Q: The target is 17-beta-hydroxysteroid dehydrogenase type 6-like, from Python bivittatus.

Target sequence: MWLYLAALVGLYLLRRWYRERDTVENLTGKYAFITGCDTGFGNQLARQLDARGLRVLAACLTPEGAEQLEKVTSNRLKTTLLDVTSTESVAAATEWVKTCVGDK

Starting binder: DFRDAVRAIIFPPGDLAEGKRRAERRLRRARSRGAIRRFRRHLRVALTIARRIAEDNDDAEDLFVVVPFPEDEDGEPAAAQA

Folding the sequences together gives this model.
């Protein structure tokens, strides 16, 4: 139940922003970078935003977590591996996000 | 604020101060030391990524950085682990 509410709140906020700002050309052109997508709320949020058409850039700790998320989401969602305790991993994820957003 | 109603901190890379302010409010409510440490670690990384993107790319206004906040401890029930 709260999963539905969280997804509806996310979609409502995007629609409200649209009504207030006139930036309406491409709701599906927006990117959301989400950390902690292997499990928990991050996983649920990634799936719900992807179902609504956002381009989700999901950061997962393990390849298994990334694979499971990709299995239940669209081709728009892209995953990367991110270990928040590793400076090298953080640097790699930063460049990955820049590339994804830059490719539009 | 609607961004406070979601169990995540959501901010554009160009407004790090808003991200930090929202994070501080959520941390004041947090009760689990483990959840606080995990959140702070993820938040630090997310802010670093956001800052670097904002410095290099004006297109960052089409990007939102989302840091999920765990409300509950990430421990498992003992029966589930056996």
């Amino acid at each position: 139940m709260w999963l539905y509410l969280a997804a509806l709140v996310g979609l409502y906020l995007l629609r409200r922003w649209y009504r207030e700002r006139d930036t309406v050309e491409n709701l599906t052109g927006k990117y959301a970078f989400i950390t902690g997508c292997d499990t928990g709320f991050g996983n649920q949020l990634a799936r719900q935003l992807d179902a609504r058409g956002l381009r989700v850039l999901a950061a997962c700790l393990t390849p298994e977590g990334a694979e499971q998320l990709e299995k239940v989401t669209s081709n728009r969602l892209k995953t990367t591996l991110l270990d928040v305790t590793s400076t090298e991993s953080v640097a790699a994820a930063t460049e990955w996000v820049k590339t994804c957003v830059g490719d539009k | 604020d609607f961004r406070d109603a979601v169990r995540a901190i959501i901010f554009p890379p160009g407004d790090l101060a808003e991200g930090k302010r929202r994070a501080e409010r959520r941390l004041r409510r947090a009760r689990s030391r483990g959840a606080i440490r995990r959140f702070r670690r993820h938040l630090r990384v997310a802010l670093t990524i956001a800052r670097r993107i904002a410095e290099d790319n004006d297109d960052a206004e089409d990007l939102f950085v989302v840091v999920p906040f765990p409300e509950d401890e990430d421990g498992e029930p003992a029966a589930a682990q056996a």

A: All structures and outcomes here are computed predictions, with no experiments behind them.

Q: Binder Asp62 makes a salt bridge to target Lys30 and a backbone hydrogen bond to Tyr31; binder Asp59 has no steady partner. I can only afford improvements. Does D59Y/D62W qualify?

A: It doesn't; predicted binding goes down. No reliable pose emerges, and losing the salt bridge may be why.

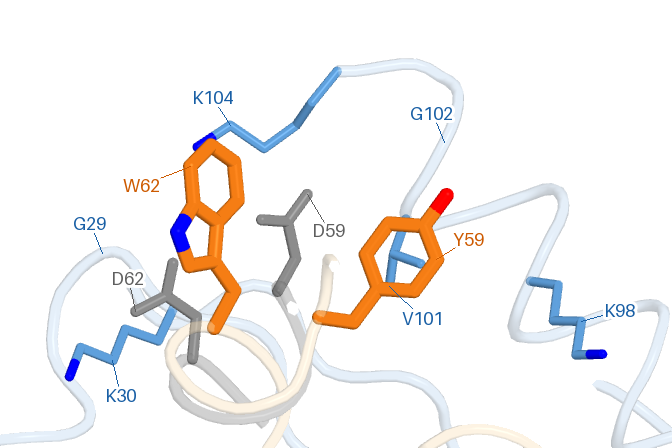
D59Y/D62W near target Lys30 and Val101, with old side chains gray, new ones orange and target residues blue. The close-ups each come from a single predicted structure, whose polar contacts are dashed; only those that persist from model to model count as bonds in the text.

Q: Binder Val45, in helix 2, rests against target Leu82, Val84 and Val90. Does V45A push affinity up or down?

A: Up, as modelled, making this the incumbent. Ala45 keeps only Val84, but the binder shifts, bringing its Thr48 and Ile49 onto target Val90 and its Phe64 onto target Lys30. A smaller side chain probably lets the helix settle better.

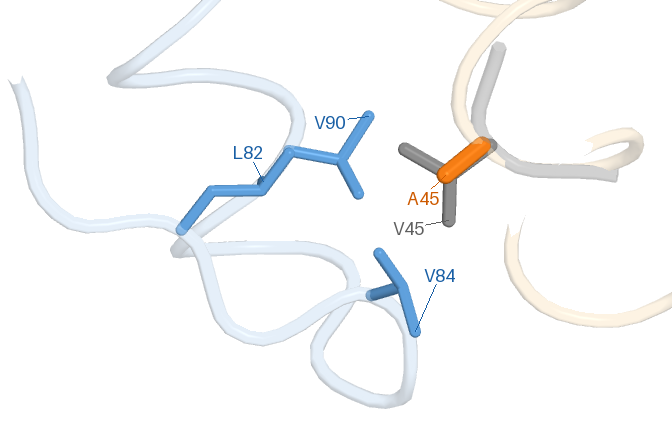
V45A beside target Leu82, Val84 and Val90.

Q: Binder Arg7 touches target Phe41, Asp62 pairs with target Lys30, and Leu63 meets target Tyr31 and Val101. Does R7K/D62E/L63Y impair binding?

A: Yes, predicted binding suffers. Lys7 and Tyr63 keep those partners in a shifted pose, while Glu62 switches to target Lys104. The redirected bridge or bulkier tyrosine could be responsible.

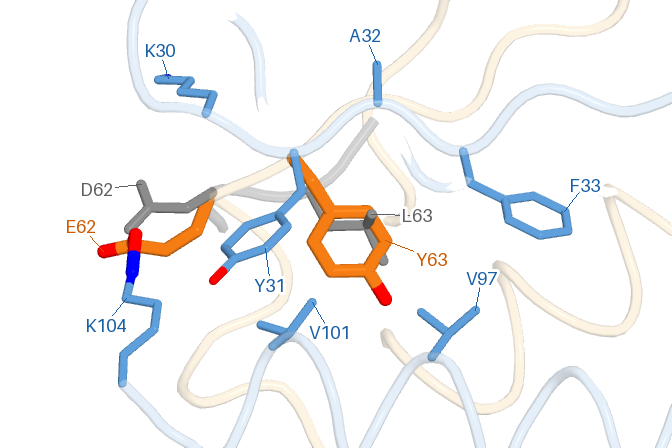
D62E/L63Y with target Lys30, Tyr31, Val101 and Lys104.

Q: Arg7 lies against target Phe41, while binder Asn57 and Glu61 graze target Lys98 and Lys30. Is R7L/N57E/E61W worth paying for?

A: No; expected binding falls sharply. The pose shifts and none of the new residues holds a contact. Losing the Phe41 contact may contribute.

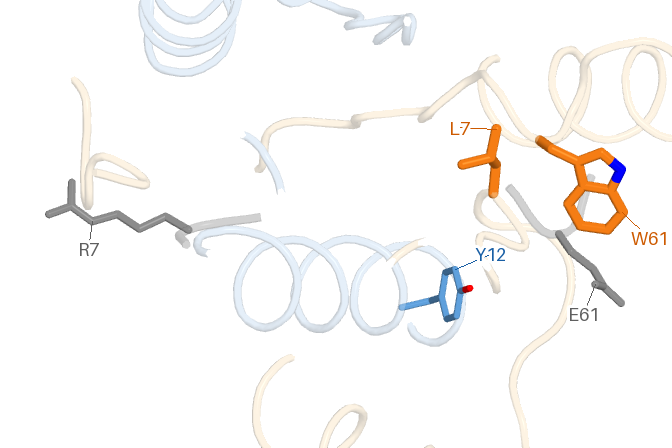
R7L/E61W with target Tyr12, the old binder overlaid on the new pose.

Q: Binder Asp59 now brushes target Val101. Which way does D59Y alone move affinity?

A: Neither way, the prediction suggests, so the incumbent stays. Tyr59 leans on Val101 and binder Pro68 reaches target Phe41, without evident benefit. This hints that D62W hurt the first candidate, though the background differs.

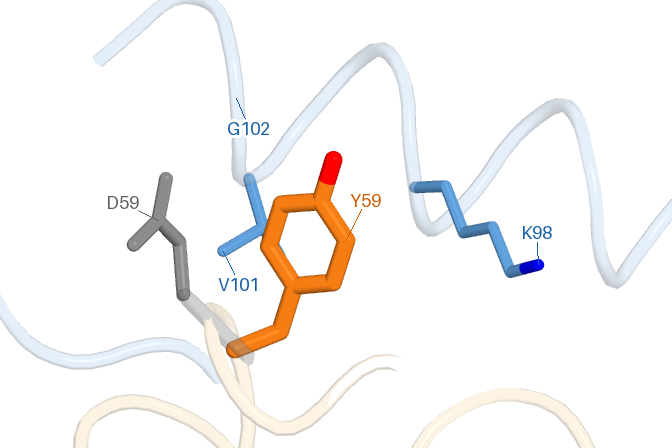
D59Y near target Lys98 and Val101.

Q: Binder Pro68, in strand 2, nestles against target Ile34, Thr35 and Gly42. Does P68Q harm binding?

A: Yes, severely, in the prediction. No dependable pose remains. Proline's compact ring and restricted backbone probably suit this spot better than a flexible polar side chain.

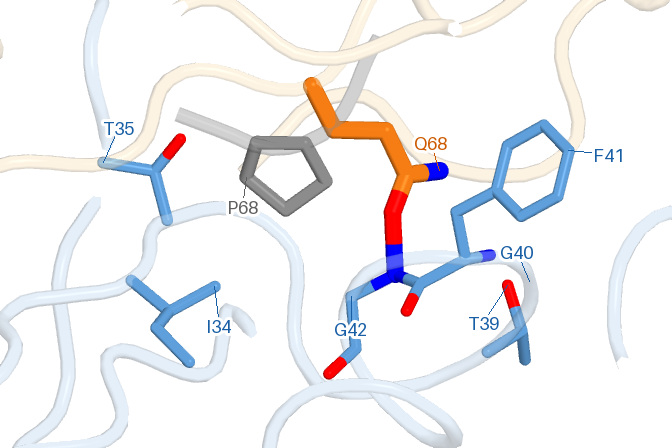
P68Q among target Ile34, Thr35, Phe41 and Gly42.

Q: Binder Ala5 has no stable contact, and Asp56, in helix 2, forms a salt bridge with target Lys98. Does A5P/D56A make the cut?

A: It does; computed binding rises, giving a new incumbent. Ala56 still touches Lys98, Pro5 has no partner, and a shift brings binder Pro68 onto target Phe41. The bridge seems dispensable; alanine may favor the helix, or proline stiffen the loop.

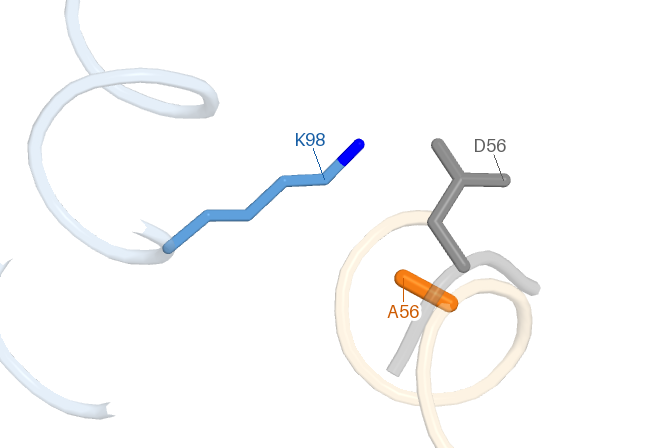
D56A beside target Lys98.

Q: Binder Arg7 and Ala45 touch target Phe41 and Val84. Binder Phe64 contacts target Lys30 and pairs its backbone with Tyr31 and Phe33. Is R7F/A45I/F64E up or down?

A: Far down in predicted affinity, with no trustworthy pose. Isoleucine may crowd the helix, or glutamate weaken the strand, but the effects can't be separated.

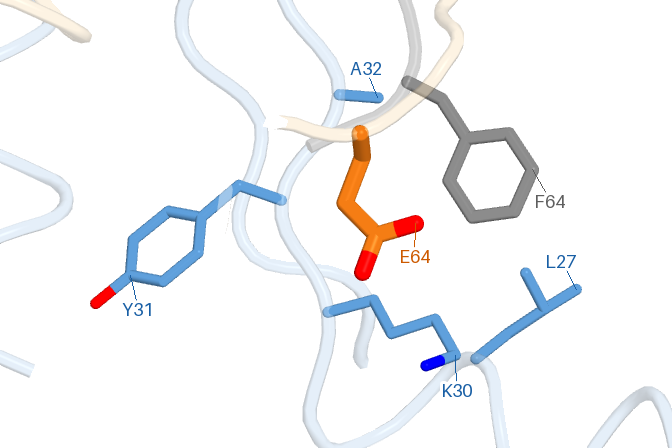
F64E overlaid on the earlier pose, near target Leu27, Lys30 and Tyr31.

Q: Binder Arg52 rests on target Thr94, and Phe64 on target Lys30. Does R52K/F64H impair binding?

A: Yes, modelled binding is much weaker. Lys52 keeps Thr94; His64 retains the backbone bonds but trades Lys30 for target Leu27. Position 64 may need a hydrophobic ring, though neither swap is isolated.

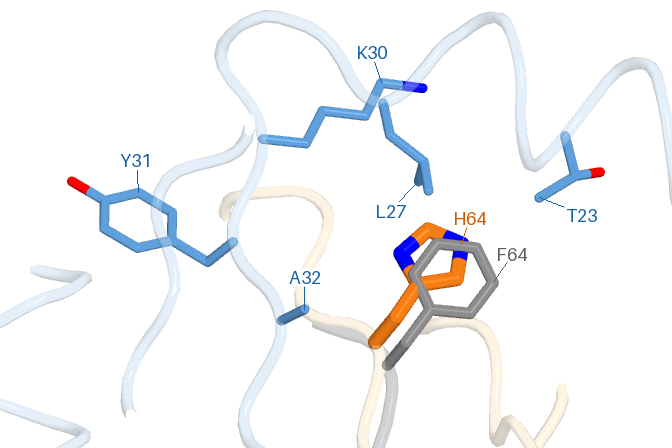
F64H near target Leu27, Lys30 and Tyr31.

Q: Binder Ala8 skims target Leu45, and Leu63 sits against target Tyr31 and Val97. Does A8N/L63F merit the expense?

A: No; predicted binding drops. Asn8 makes only glancing contact. Phe63 adds target Phe33 and Val101, but binder Ile49 and Ala56 lose target Val90 and Lys98. The larger ring may displace the helix.

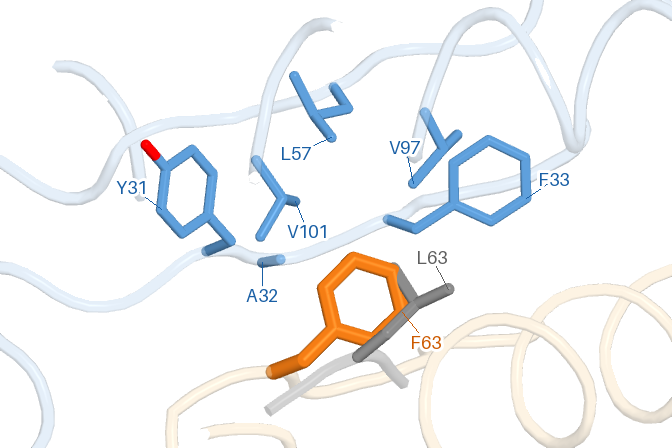
L63F among target Tyr31, Phe33, Val97 and Val101.

Q: Binder loop residue Phe69 only grazes target Phe41. Where does F69I take affinity?

A: Down, by the prediction. Ile69 grazes the same residue, so the contacts don't explain it.

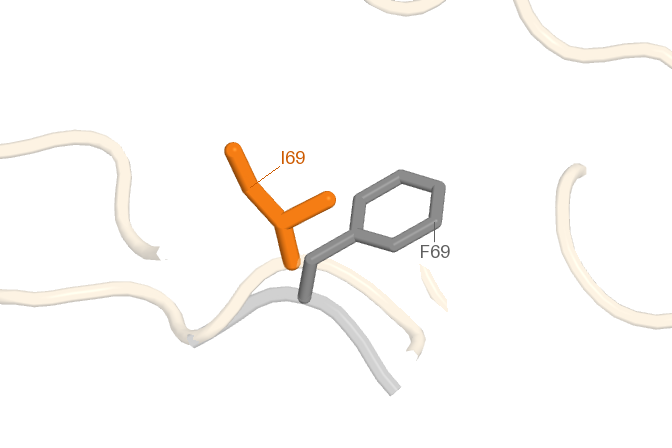
F69I, with no target residue close enough to show.

Q: Binder Phe2 touches target Leu49 and Arg52, binder Arg41 brushes target Val84 and Thr85, and the binder's own Arg52 meets target Thr94. Does F2Y/R41Y/R52W hurt?

A: Yes, expected binding weakens. Tyr41 packs more fully and Trp52 keeps Thr94, but Tyr2 comes loose and binder Ile49 moves from target Val90 to Val97. The added bulk may unsettle the helix.

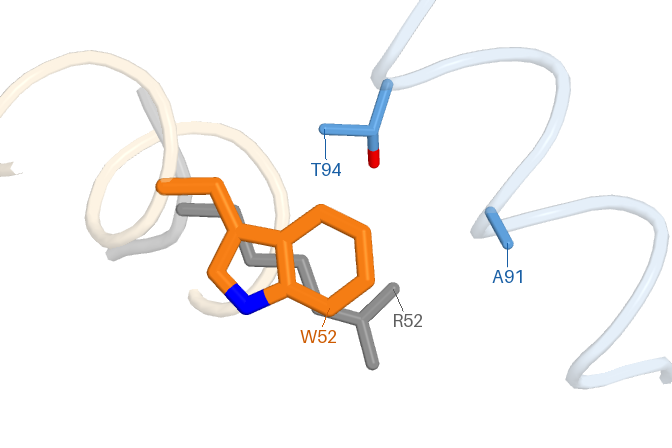
R52W beside target Ala91 and Thr94.

Q: Binder Pro12, Asn57 and Glu76 lie in loops without steady target contacts. Does P12R/N57D/E76R qualify for my budget?

A: It qualifies; predicted binding rises, and it becomes the incumbent. Asp57 and Arg76 have no partners, and Arg12 sits near the like charge of target Lys30. Elsewhere, binder Phe2 gains target Leu27 and Arg7 hydrogen-bonds to target Gln48, so the benefit may be indirect.

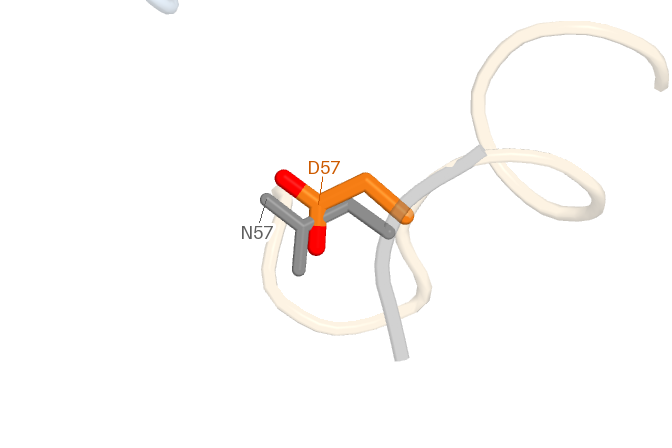
N57D, with no target residue within drawing range.

Q: Binder Val66 touches target Ile34 and pairs with the backbone of Phe33 and Thr35. Binder Ala78 and Gln81 skim the area around target Thr39. Does V66A/A78E/Q81T raise or lower affinity?

A: It lowers modelled affinity. Ala66 keeps its contacts, but the tail's light touches and Arg7's hydrogen bond vanish. Alanine's weaker preference for strands could also matter.

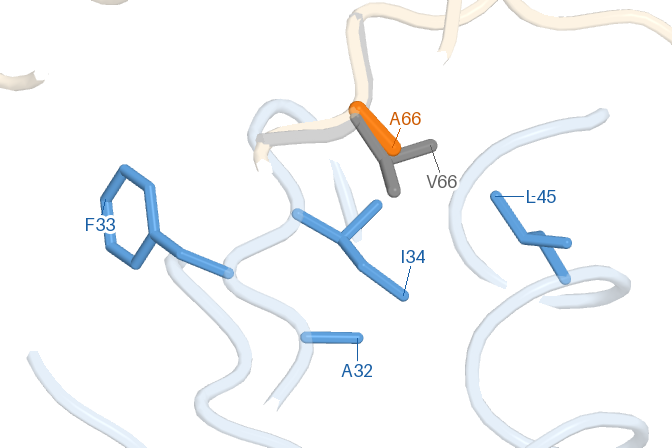
V66A near target Phe33, Ile34 and Leu45.

Q: Binder His42 hydrogen-bonds to target Thr35 and touches Val84. Binder Val6 grazes target Phe41, and Ala60 has no partner. Does V6P/H42R/A60I impair binding?

A: No, predicted binding improves, and this candidate takes over. Arg42 loses the hydrogen bond and touches only lightly, Pro6 makes no lasting contact, and Ile60 brushes target Val101. These contacts leave the gain unexplained.

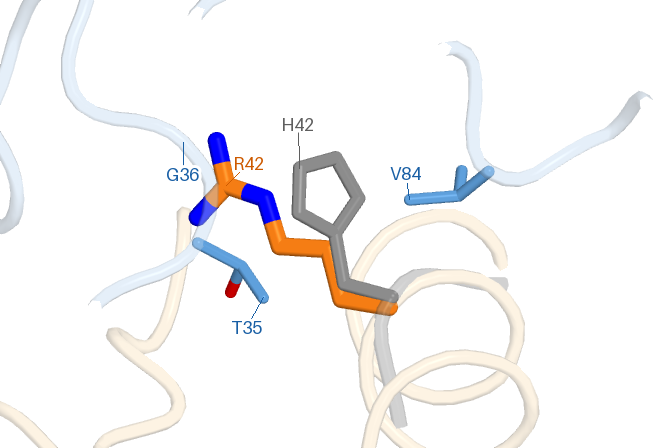
H42R near target Thr35, Gly36 and Val84.

Q: Binder Asp62 bridges to target Lys30, while binder Arg12 and Glu73 lack steady partners. Should I spend on R12E/D62N/E73F?

A: No; computed binding declines. Glu12 and Phe73 stay unengaged. Asn62 keeps its backbone bond and touches Lys30 without a salt bridge, suggesting the charge matters.

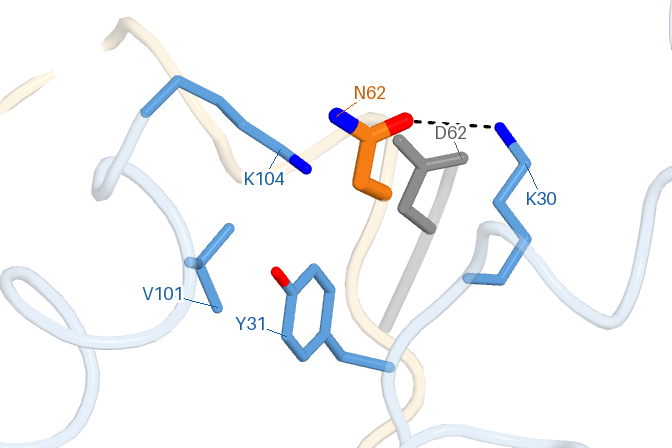
D62N beside target Lys30 and Tyr31.

Q: Binder Leu63 contacts target Tyr31 and Val101; binder Asp1 and Arg12 hold nothing steadily. What's your view of D1S/R12E/L63F, up or down?

A: Down, as predicted binding goes. Ser1 and Glu12 find no partners. Phe63 adds target Phe33 and Val97, while binder Ile49 again loses target Val90, consistent with crowding.

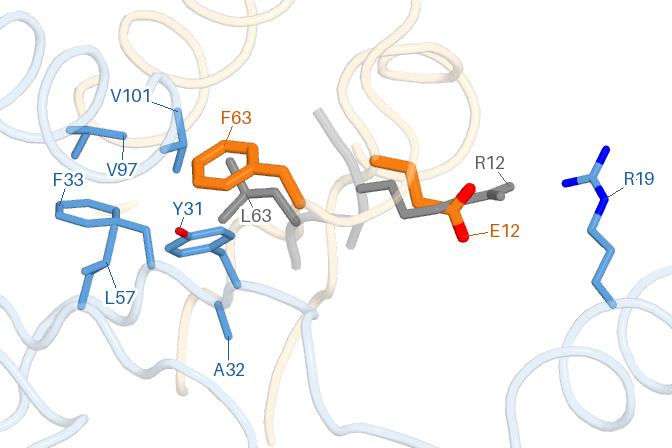
R12E/L63F with target Arg19, Tyr31, Phe33 and Val97.

Q: Binder Arg52 touches target Thr94 and bridges to Glu95, and binder Leu63 lies against target Tyr31 and Val101. Does R52Q/L63K damage binding?

A: Yes, predicted binding is greatly impaired. Gln52 keeps Thr94 but loses the bridge, and Lys63 puts a charge among leucine's hydrophobic neighbors. Either could be costly.

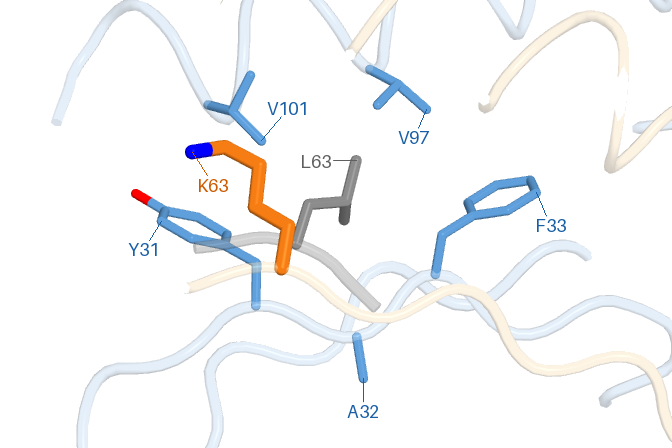
L63K among target Tyr31, Phe33, Val97 and Val101.

Q: Which design is best overall?

A: The incumbent carrying A5P/V6P/P12R/H42R/V45A/D56A/N57D/A60I/E76R. It has a confidently modelled interface and is predicted to bind far better than the start.

Its sequence: DFRDPPRAIIFRPGDLAEGKRRAERRLRRARSRGAIRRFRRRLRAALTIARRIAEADDDIEDLFVVVPFPEDEDGRPAAAQA

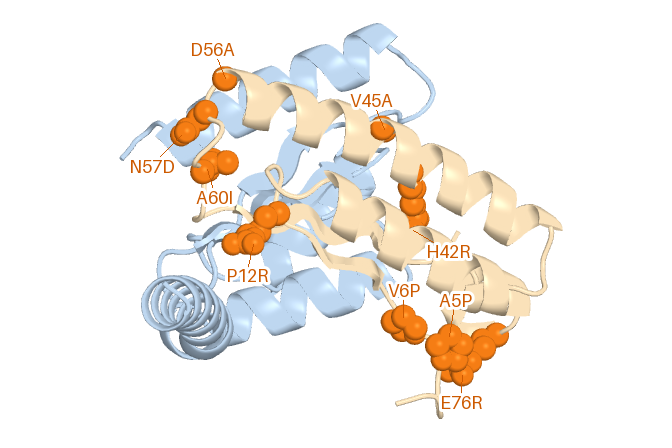
The final complex, with the target pale blue, the binder pale orange and changed side chains as orange spheres.

Q: What does this target want from a binder?

A: The predictions favor backbone pairing from binder positions 62, 64 and 66 to target Tyr31, Phe33 and Thr35. Along that stretch, they prefer aspartate at 62 for target Lys30, a medium-sized hydrophobic leucine at 63, phenylalanine at 64, valine at 66, proline at 68 and phenylalanine at 69.

On the helix, they favor a small Ala45 against target Val84, Thr48 and Ile49 over target Val90, Ile53 on target Val97, and Arg52 paired with target Glu95. Binder Arg7 covers target Phe41.

They discourage glutamine at 68, aromatic or charged residues at 63, polar ones at 64, and giving up the Lys30 salt bridge. Positions 45, 68 and 69 have support from single swaps; the other preferences are inferred from combined swaps or contacts alone.